A leucine sits beside an arginine and near a lysine on a helix of the target, a DUF7793 domain-containing protein from Brumimicrobium. The site runs from this greasy spot across a charged loop to strands bearing histidines. The binder is an antibody Fv. Nothing here is measured at the bench: every structure and every change in binding is a model's prediction.

Target: MKVIVKKSLGYADVTIYDNDIFHTHVLSAKPLTLEQAKEITNFRMTNMKGRKALMLSTGEDRYIIPTQEALDYIQSTNRAATVKGDAFVIKSLSQRLFIKTVNNLRKMQTPVSFFASNQKAIDWLLRIKS

Starting design: VH: EVKLDETGGGLVQPGRPMKLSCVASGFEFNPATMNWVRQSPEKGLEWVAQIGKPEDFIETYYSDSVKGRFTISRDDSKSSVYLQMNNLRVEDMGIYYCTGKEYGIDYWGQGTSVTVSS VL: DVVMTQTPLSLPVSLGDQASISCRSSQSIDDIFSPYYLRWYLQKPGQSPKVLIYKASTRASGVPDRFSGSGSGTDFTLKISRVEAEDLGVYFCSQSMDISITFGGGTKLEIK

Backbone model:
Amino acid sequence: MKVIVKKSLGYADVTIYDNDIFHTHVLSAKPLTLEQAKEITNFRMTNMKGRKALMLSTGEDRYIIPTQEALDYIQSTNRAATVKGDAFVIKSLSQRLFIKTVNNLRKMQTPVSFFASNQKAIDWLLRIKS
Amino acid sequence: EVKLDETGGGLVQPGRPMKLSCVASGFEFNPATMNWVRQSPEKGLEWVAQIGKPEDFIETYYSDSVKGRFTISRDDSKSSVYLQMNNLRVEDMGIYYCTGKEYGIDYWGQGTSVTVSS
Amino acid sequence: DVVMTQTPLSLPVSLGDQASISCRSSQSIDDIFSPYYLRWYLQKPGQSPKVLIYKASTRASGVPDRFSGSGSGTDFTLKISRVEAEDLGVYFCSQSMDISITFGGGTKLEIK
Repeated sequence: MKVIVKKSLGYADVTIYDNDIFHTHVLSAKPLTLEQAKEITNFRMTNMKGRKALMLSTGEDRYIIPTQEALDYIQSTNRAATVKGDAFVIKSLSQRLFIKTVNNLRKMQTPVSFFASNQKAIDWLLRIKS
Repeated sequence: EVKLDETGGGLVQPGRPMKLSCVASGFEFNPATMNWVRQSPEKGLEWVAQIGKPEDFIETYYSDSVKGRFTISRDDSKSSVYLQMNNLRVEDMGIYYCTGKEYGIDYWGQGTSVTVSS
Repeated sequence: DVVMTQTPLSLPVSLGDQASISCRSSQSIDDIFSPYYLRWYLQKPGQSPKVLIYKASTRASGVPDRFSGSGSGTDFTLKISRVEAEDLGVYFCSQSMDISITFGGGTKLEIK
């Protein structure tokens, strides 16, 4: 897959690929805030021009749970209308933290799946596309 | 403007304990994942221990060479991370660095020297 | 554990030369995302390591554009287009795809 557009936001890098994957790679160790979630969404909506996104979420730090306000925003029906599915790559977490992370992120109104492998996440997203 | 200051190194006999301290400034400490990394002529750079605070839970990890002997801890009110080293061995000798990460960029302290000698 | 192998171990140069340093990981890594976890450091004499390049090819703030990083998967390269006296020291790569961090053995860049 090839990069269409890429932007560094400091706290995260966002990339749109030619297969409609929208990849967010989180660089900050802090929970994603509502303002940051809105900034990412504005970039996605502007650059995908009505196409529904295949969301891929990865992070450099193992902590990727957003703030409650950001979670409420990304779990909204308005966001779900623009997204075909969410793949979260979660690596190197204790069983306790993995369960907590999954329980919070599974509340999305889109198809959601969790992976330890980036390639398996991409493969799943591309199956949803078809 | 990020600064990491290690202290507590020195000369210690094998089998004895030592505690290292690291004080951080110039970045937001509370959510940060912090590491200790050591350097010796024989083994180069080696990761030693990591401490994170995901969801306010302390998570600690250790290299196999120090597991059971070393304990990493933090005090967020003092922006500090510690390494308690018990039952020190000659192979633990080296310069110990405190490291932290902000927006993908690693910051390293100046290091504190640990000499393990009879 | 992932083993990071650097070559060469010692790289004598004249000022103004181009220099090239290789880092190879022992395990096959996802080509698309492996760069996110690869870093290059410079340790000048008497100093601690400092990040030079992160995400395989992104220069840290204040790093001159004569430094460039490239690669993906198992093979990564750091190039210096014109070596200056301030570039002398030991270069390390690292990979942090998992909790543990693994470092290359270092490459000493020194004057002939």

Numbering is sequential along each chain. Binder residues are marked VH or VL, and unmarked residues belong to the target. Each step mutates the parent sequence, the best design so far.

Would I regret ordering VH E55T + VL F33S + VL D98Q? VH E55 pairs with K100, VL F33 nestles against H23, L56, N118 and I122, and VL D98 has no lasting partner. Probably: predicted binding is far worse. No reliable pose emerges, plausibly because a salt bridge and an aromatic anchor vanish together.

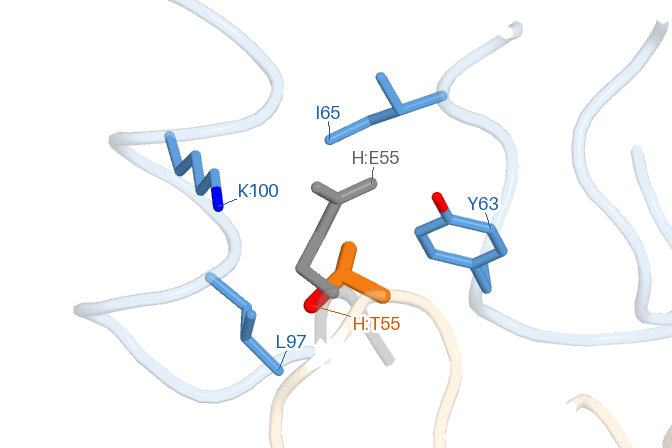
VH E55T is overlaid on the parent pose near I65, L97 and K100, with the old side chain gray, the new orange and target residues blue. Dashes in these pictures mark polar contacts in a single prediction; some don't hold up in repeat predictions, and the text doesn't count them.

Would switching to VH T33N + VH G104F + VL R39K improve our hit? VH T33 hydrogen-bonds to D61, VH G104 grazes L27 and E60, and VL R39 pairs with E60. No, it is a predicted setback. The pose is uncertain, but phenylalanine may crowd E60.

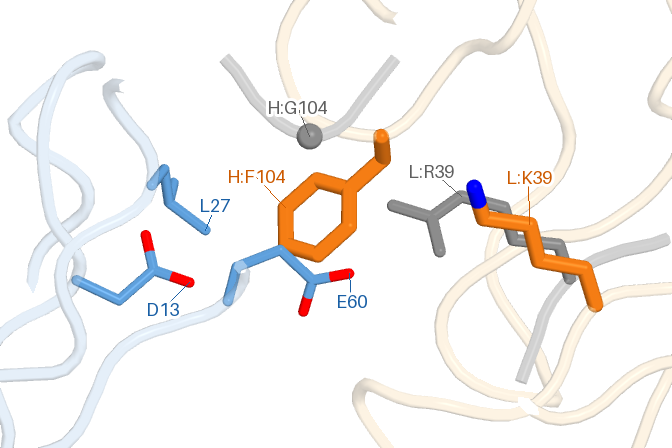
VH G104F + VL R39K appear with D13, L27 and E60.

Does VH T33V + VL Y36H + VL I99V raise, lower or preserve binding? The old residues meet D61, the H23/H25 pair and S92, respectively. It sharply lowers predicted binding. No dependable contacts remain to inspect, though valine cannot supply threonine's hydrogen bond.

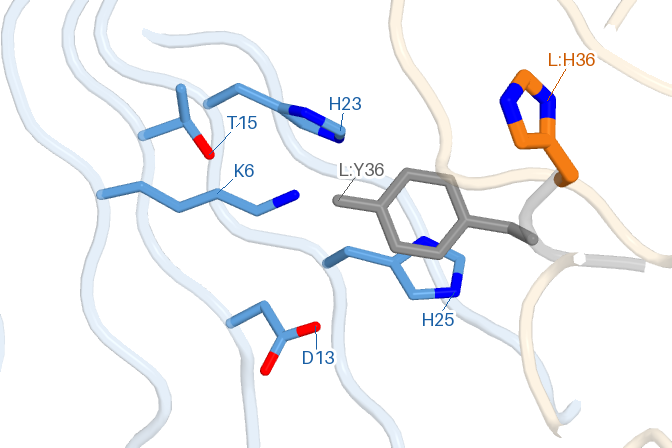
VL Y36H is overlaid on the parent pose near H23 and H25.

Tighter, looser or the same with VH E28I + VL Y37R + VL M97R? VH E28 pairs with K30, while both VL residues brush K91. Looser, the model predicts. Placement is uncertain; removing an acid and adding arginines near target lysines may worsen the charge match.

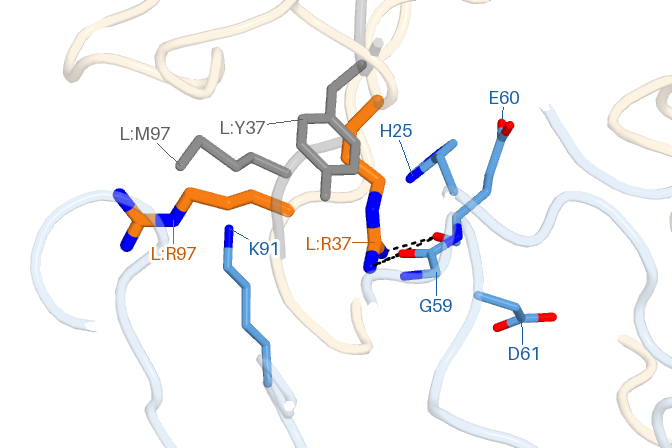
VL Y37R + VL M97R appear with H25, E60 and K91.

Is VH G52F + VH P54F + VH F57I expected to increase affinity? VH G52 has no steady contact, VH P54 touches L97, and VH F57 lies against R96 and L97. Yes, an increase is expected, and this becomes the parent sequence. VH F52 now covers R62, I64 and L97; VH F54 meets I64, I65 and K100; VH I57 spans R96, L97 and K100. VH D56 also gains a salt bridge to R96. Together, the mutations probably bury more hydrophobic surface.

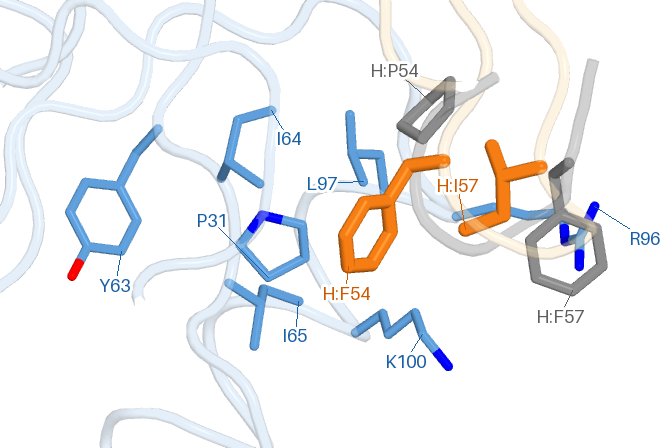
VH P54F + VH F57I appear with I64, I65, R96, L97 and K100.

Would I regret ordering VH F54Y + VL I32L? VH F54 rests on I64, I65 and K100, and VL I32 on M1. Probably: computed binding falls steeply. The pose is unresolved, but burying a hydroxyl among isoleucines could be costly.

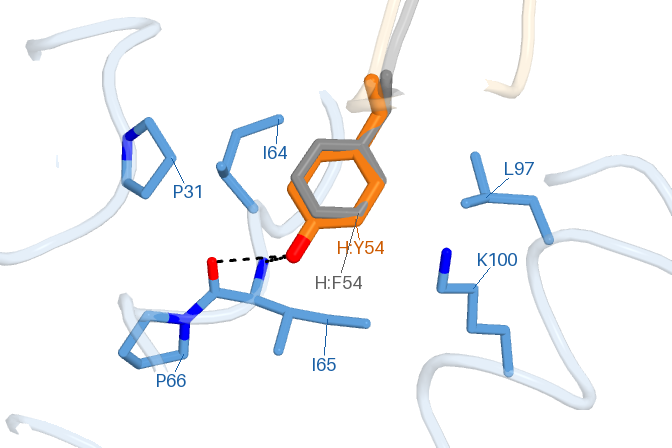
VH F54Y appears with I64, I65 and K100.

Would VH P31V + VH I57T improve on the parent sequence? VH P31 touches K30, and VH I57 lies along the L97 helix. No, a large setback is predicted, without a settled pose. Threonine may cover the helix poorly, and losing proline may loosen CDR-H1.

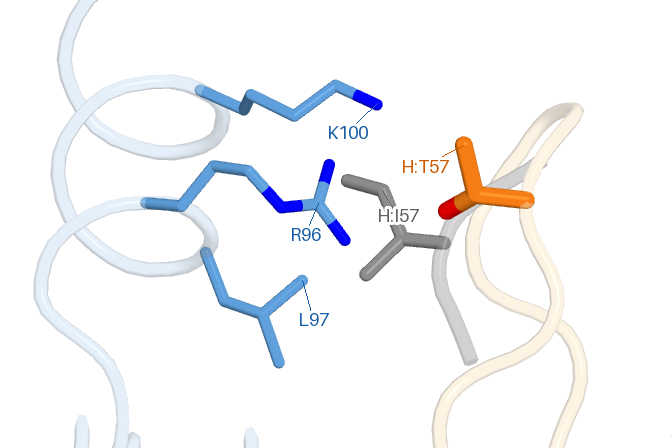
VH I57T appears with R96, L97 and K100.

Does VH F52S + VH I57N + VL M97L raise, lower or preserve binding? Both VH residues press on L97, while VL M97 skims K91. It greatly lowers modelled binding. The fit is uncertain, but small polar groups would probably leave L97 poorly covered.

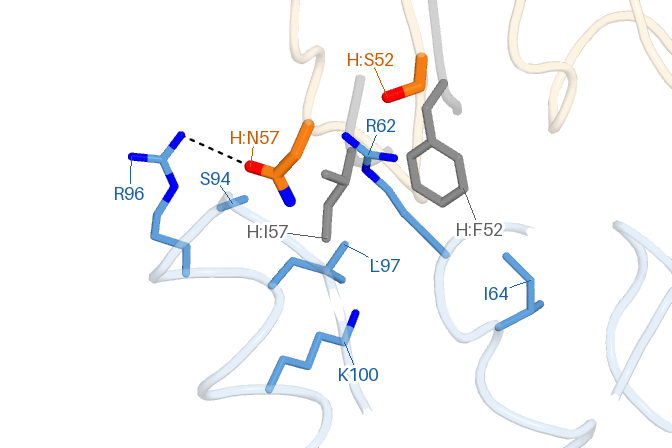
VH I57N + VH F52S appear with R62, I64, R96 and L97.

What is the verdict on VH F52L + VH Y103N + VH G104E? VH F52 covers R62, I64 and L97, VH Y103 meets G10 and Y11, and VH G104 grazes E60. Much looser, by prediction, with no trustworthy pose. Losing the rings may cost packing, and the new glutamate may repel E60.

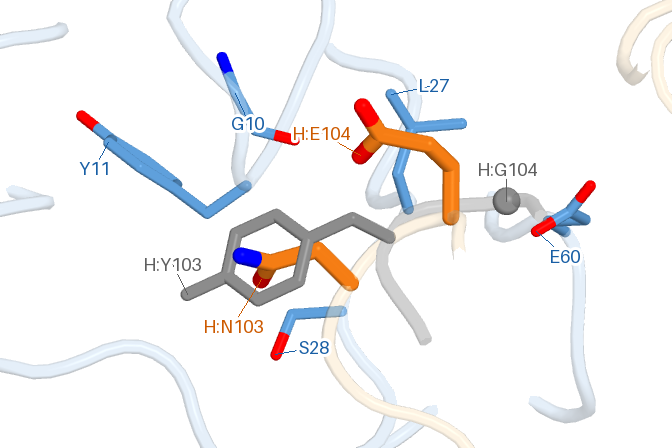
VH Y103N + VH G104E appear with G10, Y11 and E60.

Should VH I57Y + VH Y103F increase affinity? VH I57 contacts the L97 helix, and VH Y103 the loop at G10 and Y11. No, a large decrease is expected. With the pose unresolved, either extra bulk at the helix or the missing hydroxyl could be responsible.

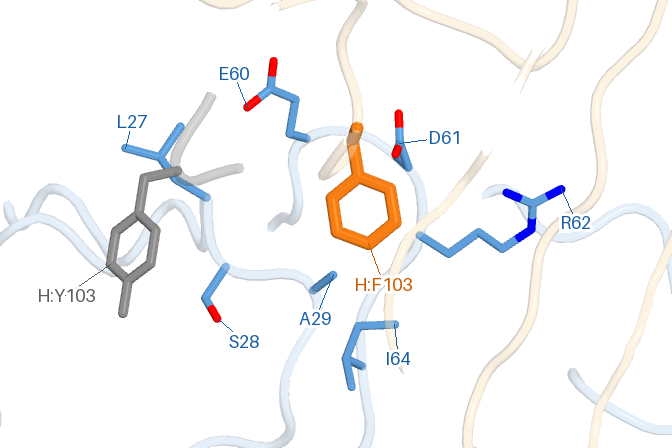
VH Y103F is overlaid on the parent pose, with L27, S28 and E60 drawn.

Would I regret ordering VH F52G + VH F54P + VH I57P? These residues cover the patch around I64 and L97. Probably: predicted binding is far weaker. No convincing pose forms, likely because both rings disappear and prolines constrain CDR-H2.

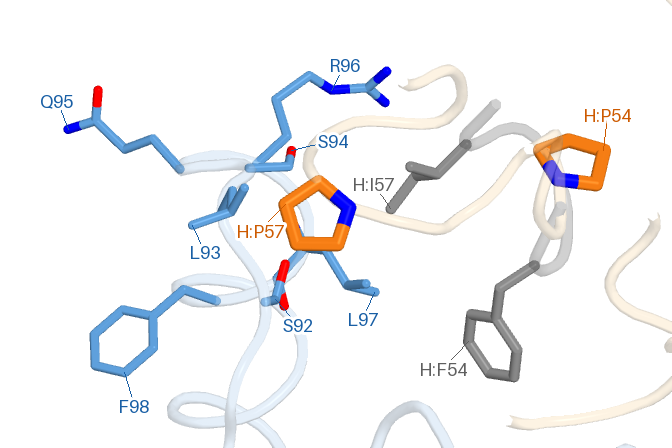
VH I57P + VH F54P are overlaid on the parent pose near S94, R96 and L97.

Would switching to VH F29D + VH D106Y + VL T58S improve our hit? None of the old residues steadily touches the target. Yes, an improvement is predicted, and all three carry forward. Only VH D29 makes contact, leaning on K30, where its negative charge may help. Elsewhere, VH P31, VH E59 and VH K101 lose packing, so contacts explain the gain only partly.

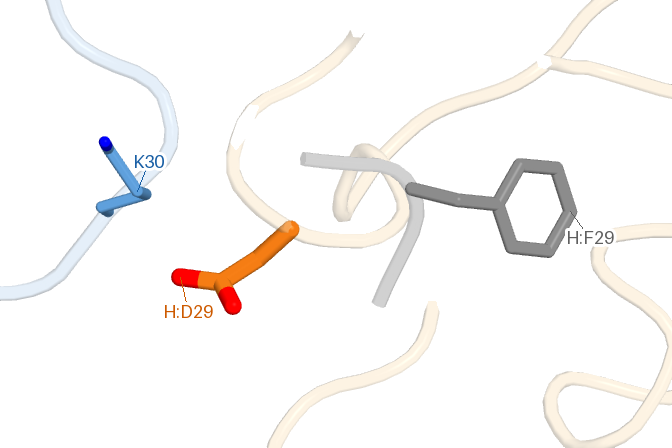
VH F29D appears beside K30, with the old binder overlaid on the new pose.

Does VL Y36T + VL I99D raise, lower or preserve binding? VL Y36 lies against D13 and H25, and VL I99 brushes R62. It lowers computed binding considerably. VL T36 touches and hydrogen-bonds to H25 but misses D13, while VL D99 only skims R62 and S92. The new bond may not repay the lost hydrophobic bulk.

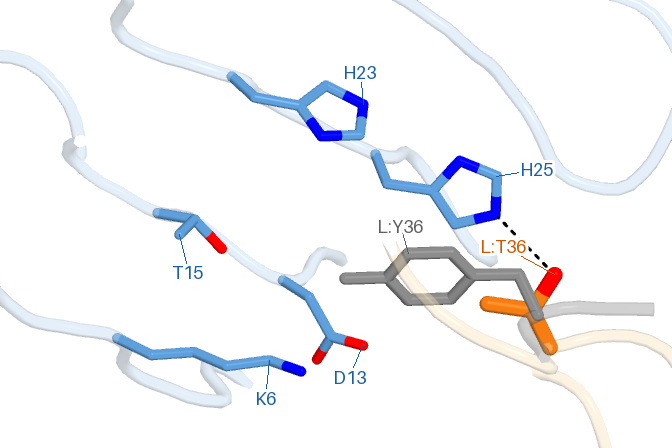
VL Y36T appears with D13, H23 and H25.

Tighter, looser or the same with VH F52S + VH F54A + VL Y36A? Both phenylalanines meet I64, and the tyrosine meets D13 and H25. Much looser, the model predicts. It finds no firm placement, probably because both chains lose aromatic packing.

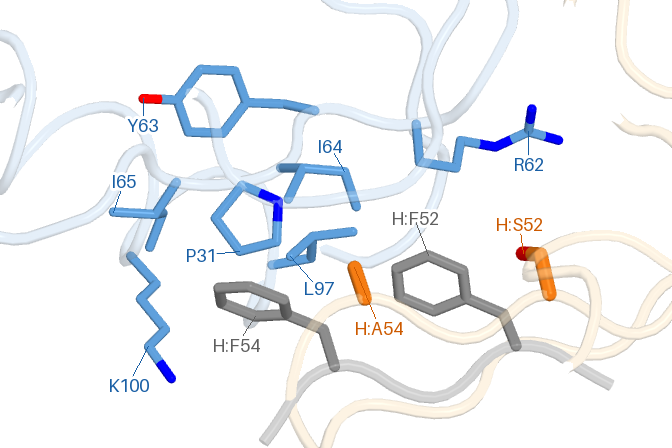
VH F54A + VH F52S appear with R62, I64, I65 and L97.

Is VH A32P + VL M97N expected to increase affinity? VH A32 grazes A29, and VL M97 now has no steady partner. Yes, an increase is expected, and both are kept. Neither new residue holds a contact, but VL D30 reaches N118, VL D98 reaches D61, and VL Y36 hydrogen-bonds to D13. The benefit may come indirectly, through loop shape.

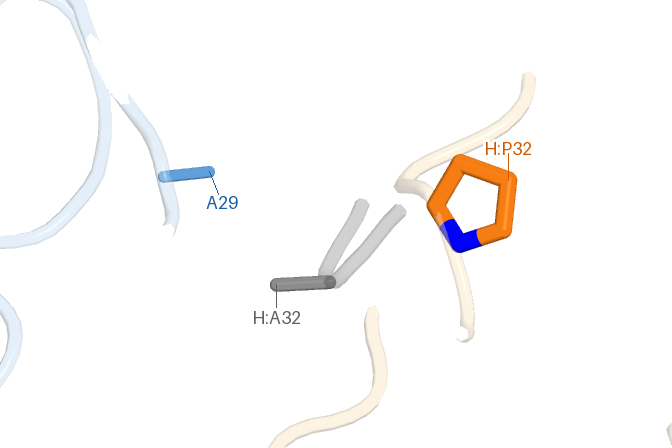
VH A32P appears with A29.

Would I regret ordering VL S34A + VL Y37R + VL I99Y? VL S34 lacks a partner, VL Y37 touches E60 and hydrogen-bonds to K91, and VL I99 rests on L93. Not really: predicted binding is about the same, and the parent sequence stays. VL A34 stays clear, VL Y99 retains L93, and VL R37 sits near the like-charged K91. Any repulsion seems small or offset.

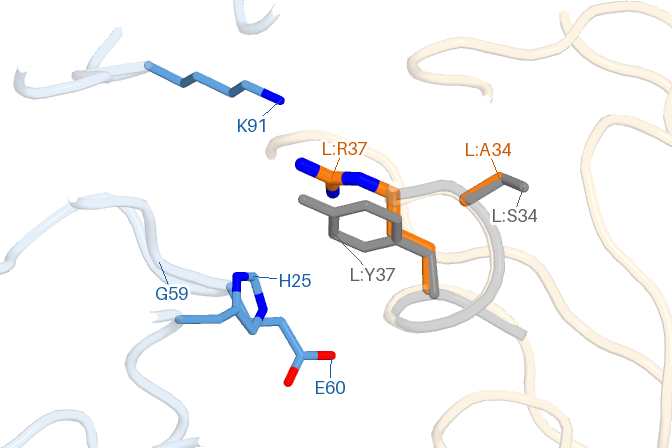
VL Y37R + VL S34A appear with H25, E60 and K91.

Would VL P35E + VL Y37R + VL I99L improve on the parent sequence? VL P35 has no steady contact, VL Y37 meets E60 and K91, and VL I99 touches L93. Yes, an improvement is predicted, and the mutations are kept. VL R37 hydrogen-bonds to the E60 backbone, and VL L99 retains L93. New hydrogen bonds join VH Y61 to R62, VL D31 to N118 and VL K55 to S8. Since VL Y37R also features in a setback and a tie, context probably matters: VL E35, though without a target contact, may reshape the loop or balance its charge.

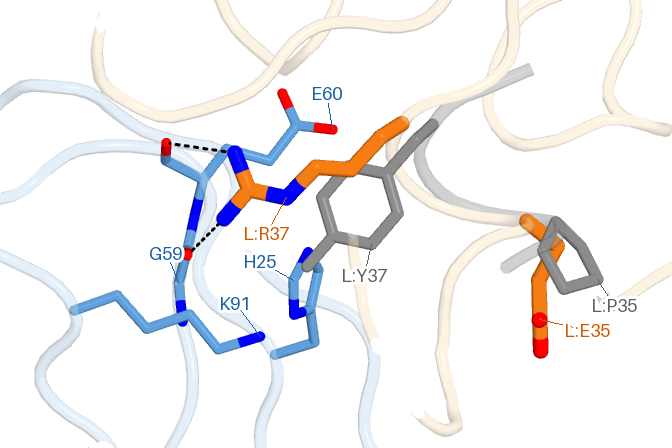
VL Y37R + VL P35E appear with G59, E60 and K91.

That step gives the best design overall, predicted to bind far better than the start, with a confidently modelled interface.

Final design: VH: EVKLDETGGGLVQPGRPMKLSCVASGFEDNPPTMNWVRQSPEKGLEWVAQIFKFEDIIETYYSDSVKGRFTISRDDSKSSVYLQMNNLRVEDMGIYYCTGKEYGIYYWGQGTSVTVSS VL: DVVMTQTPLSLPVSLGDQASISCRSSQSIDDIFSEYRLRWYLQKPGQSPKVLIYKASSRASGVPDRFSGSGSGTDFTLKISRVEAEDLGVYFCSQSNDLSITFGGGTKLEIK

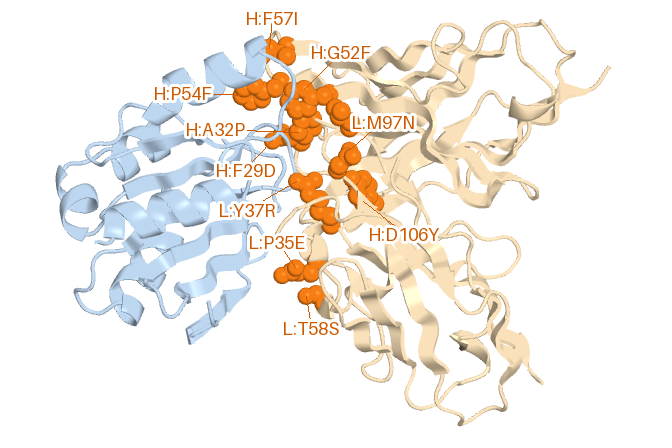
The final complex shows the target in pale blue, the binder in pale orange and mutated side chains as orange spheres.

The predictions favor hydrophobic cover around L97 and I64, from phenylalanines at VH 52 and VH 54 and isoleucine at VH 57. They also favor keeping the rings of VL F33 against H23, L56 and I122, VL Y36 against D13 and H25, and VH Y103 against G10 and Y11.

Around that packing, they favor complementary charge: acidic VH E28, VH E55, VH D56 and VH E59 facing K30, K100, R96 and R62, respectively, with basic VH K101 and VL R39 at E60 and VL K55 at D13. They disfavor small or polar replacements in the hydrophobic cluster, and even conservative changes to the rings accompany large losses. Every step combines mutations, so each single-position preference remains an inference.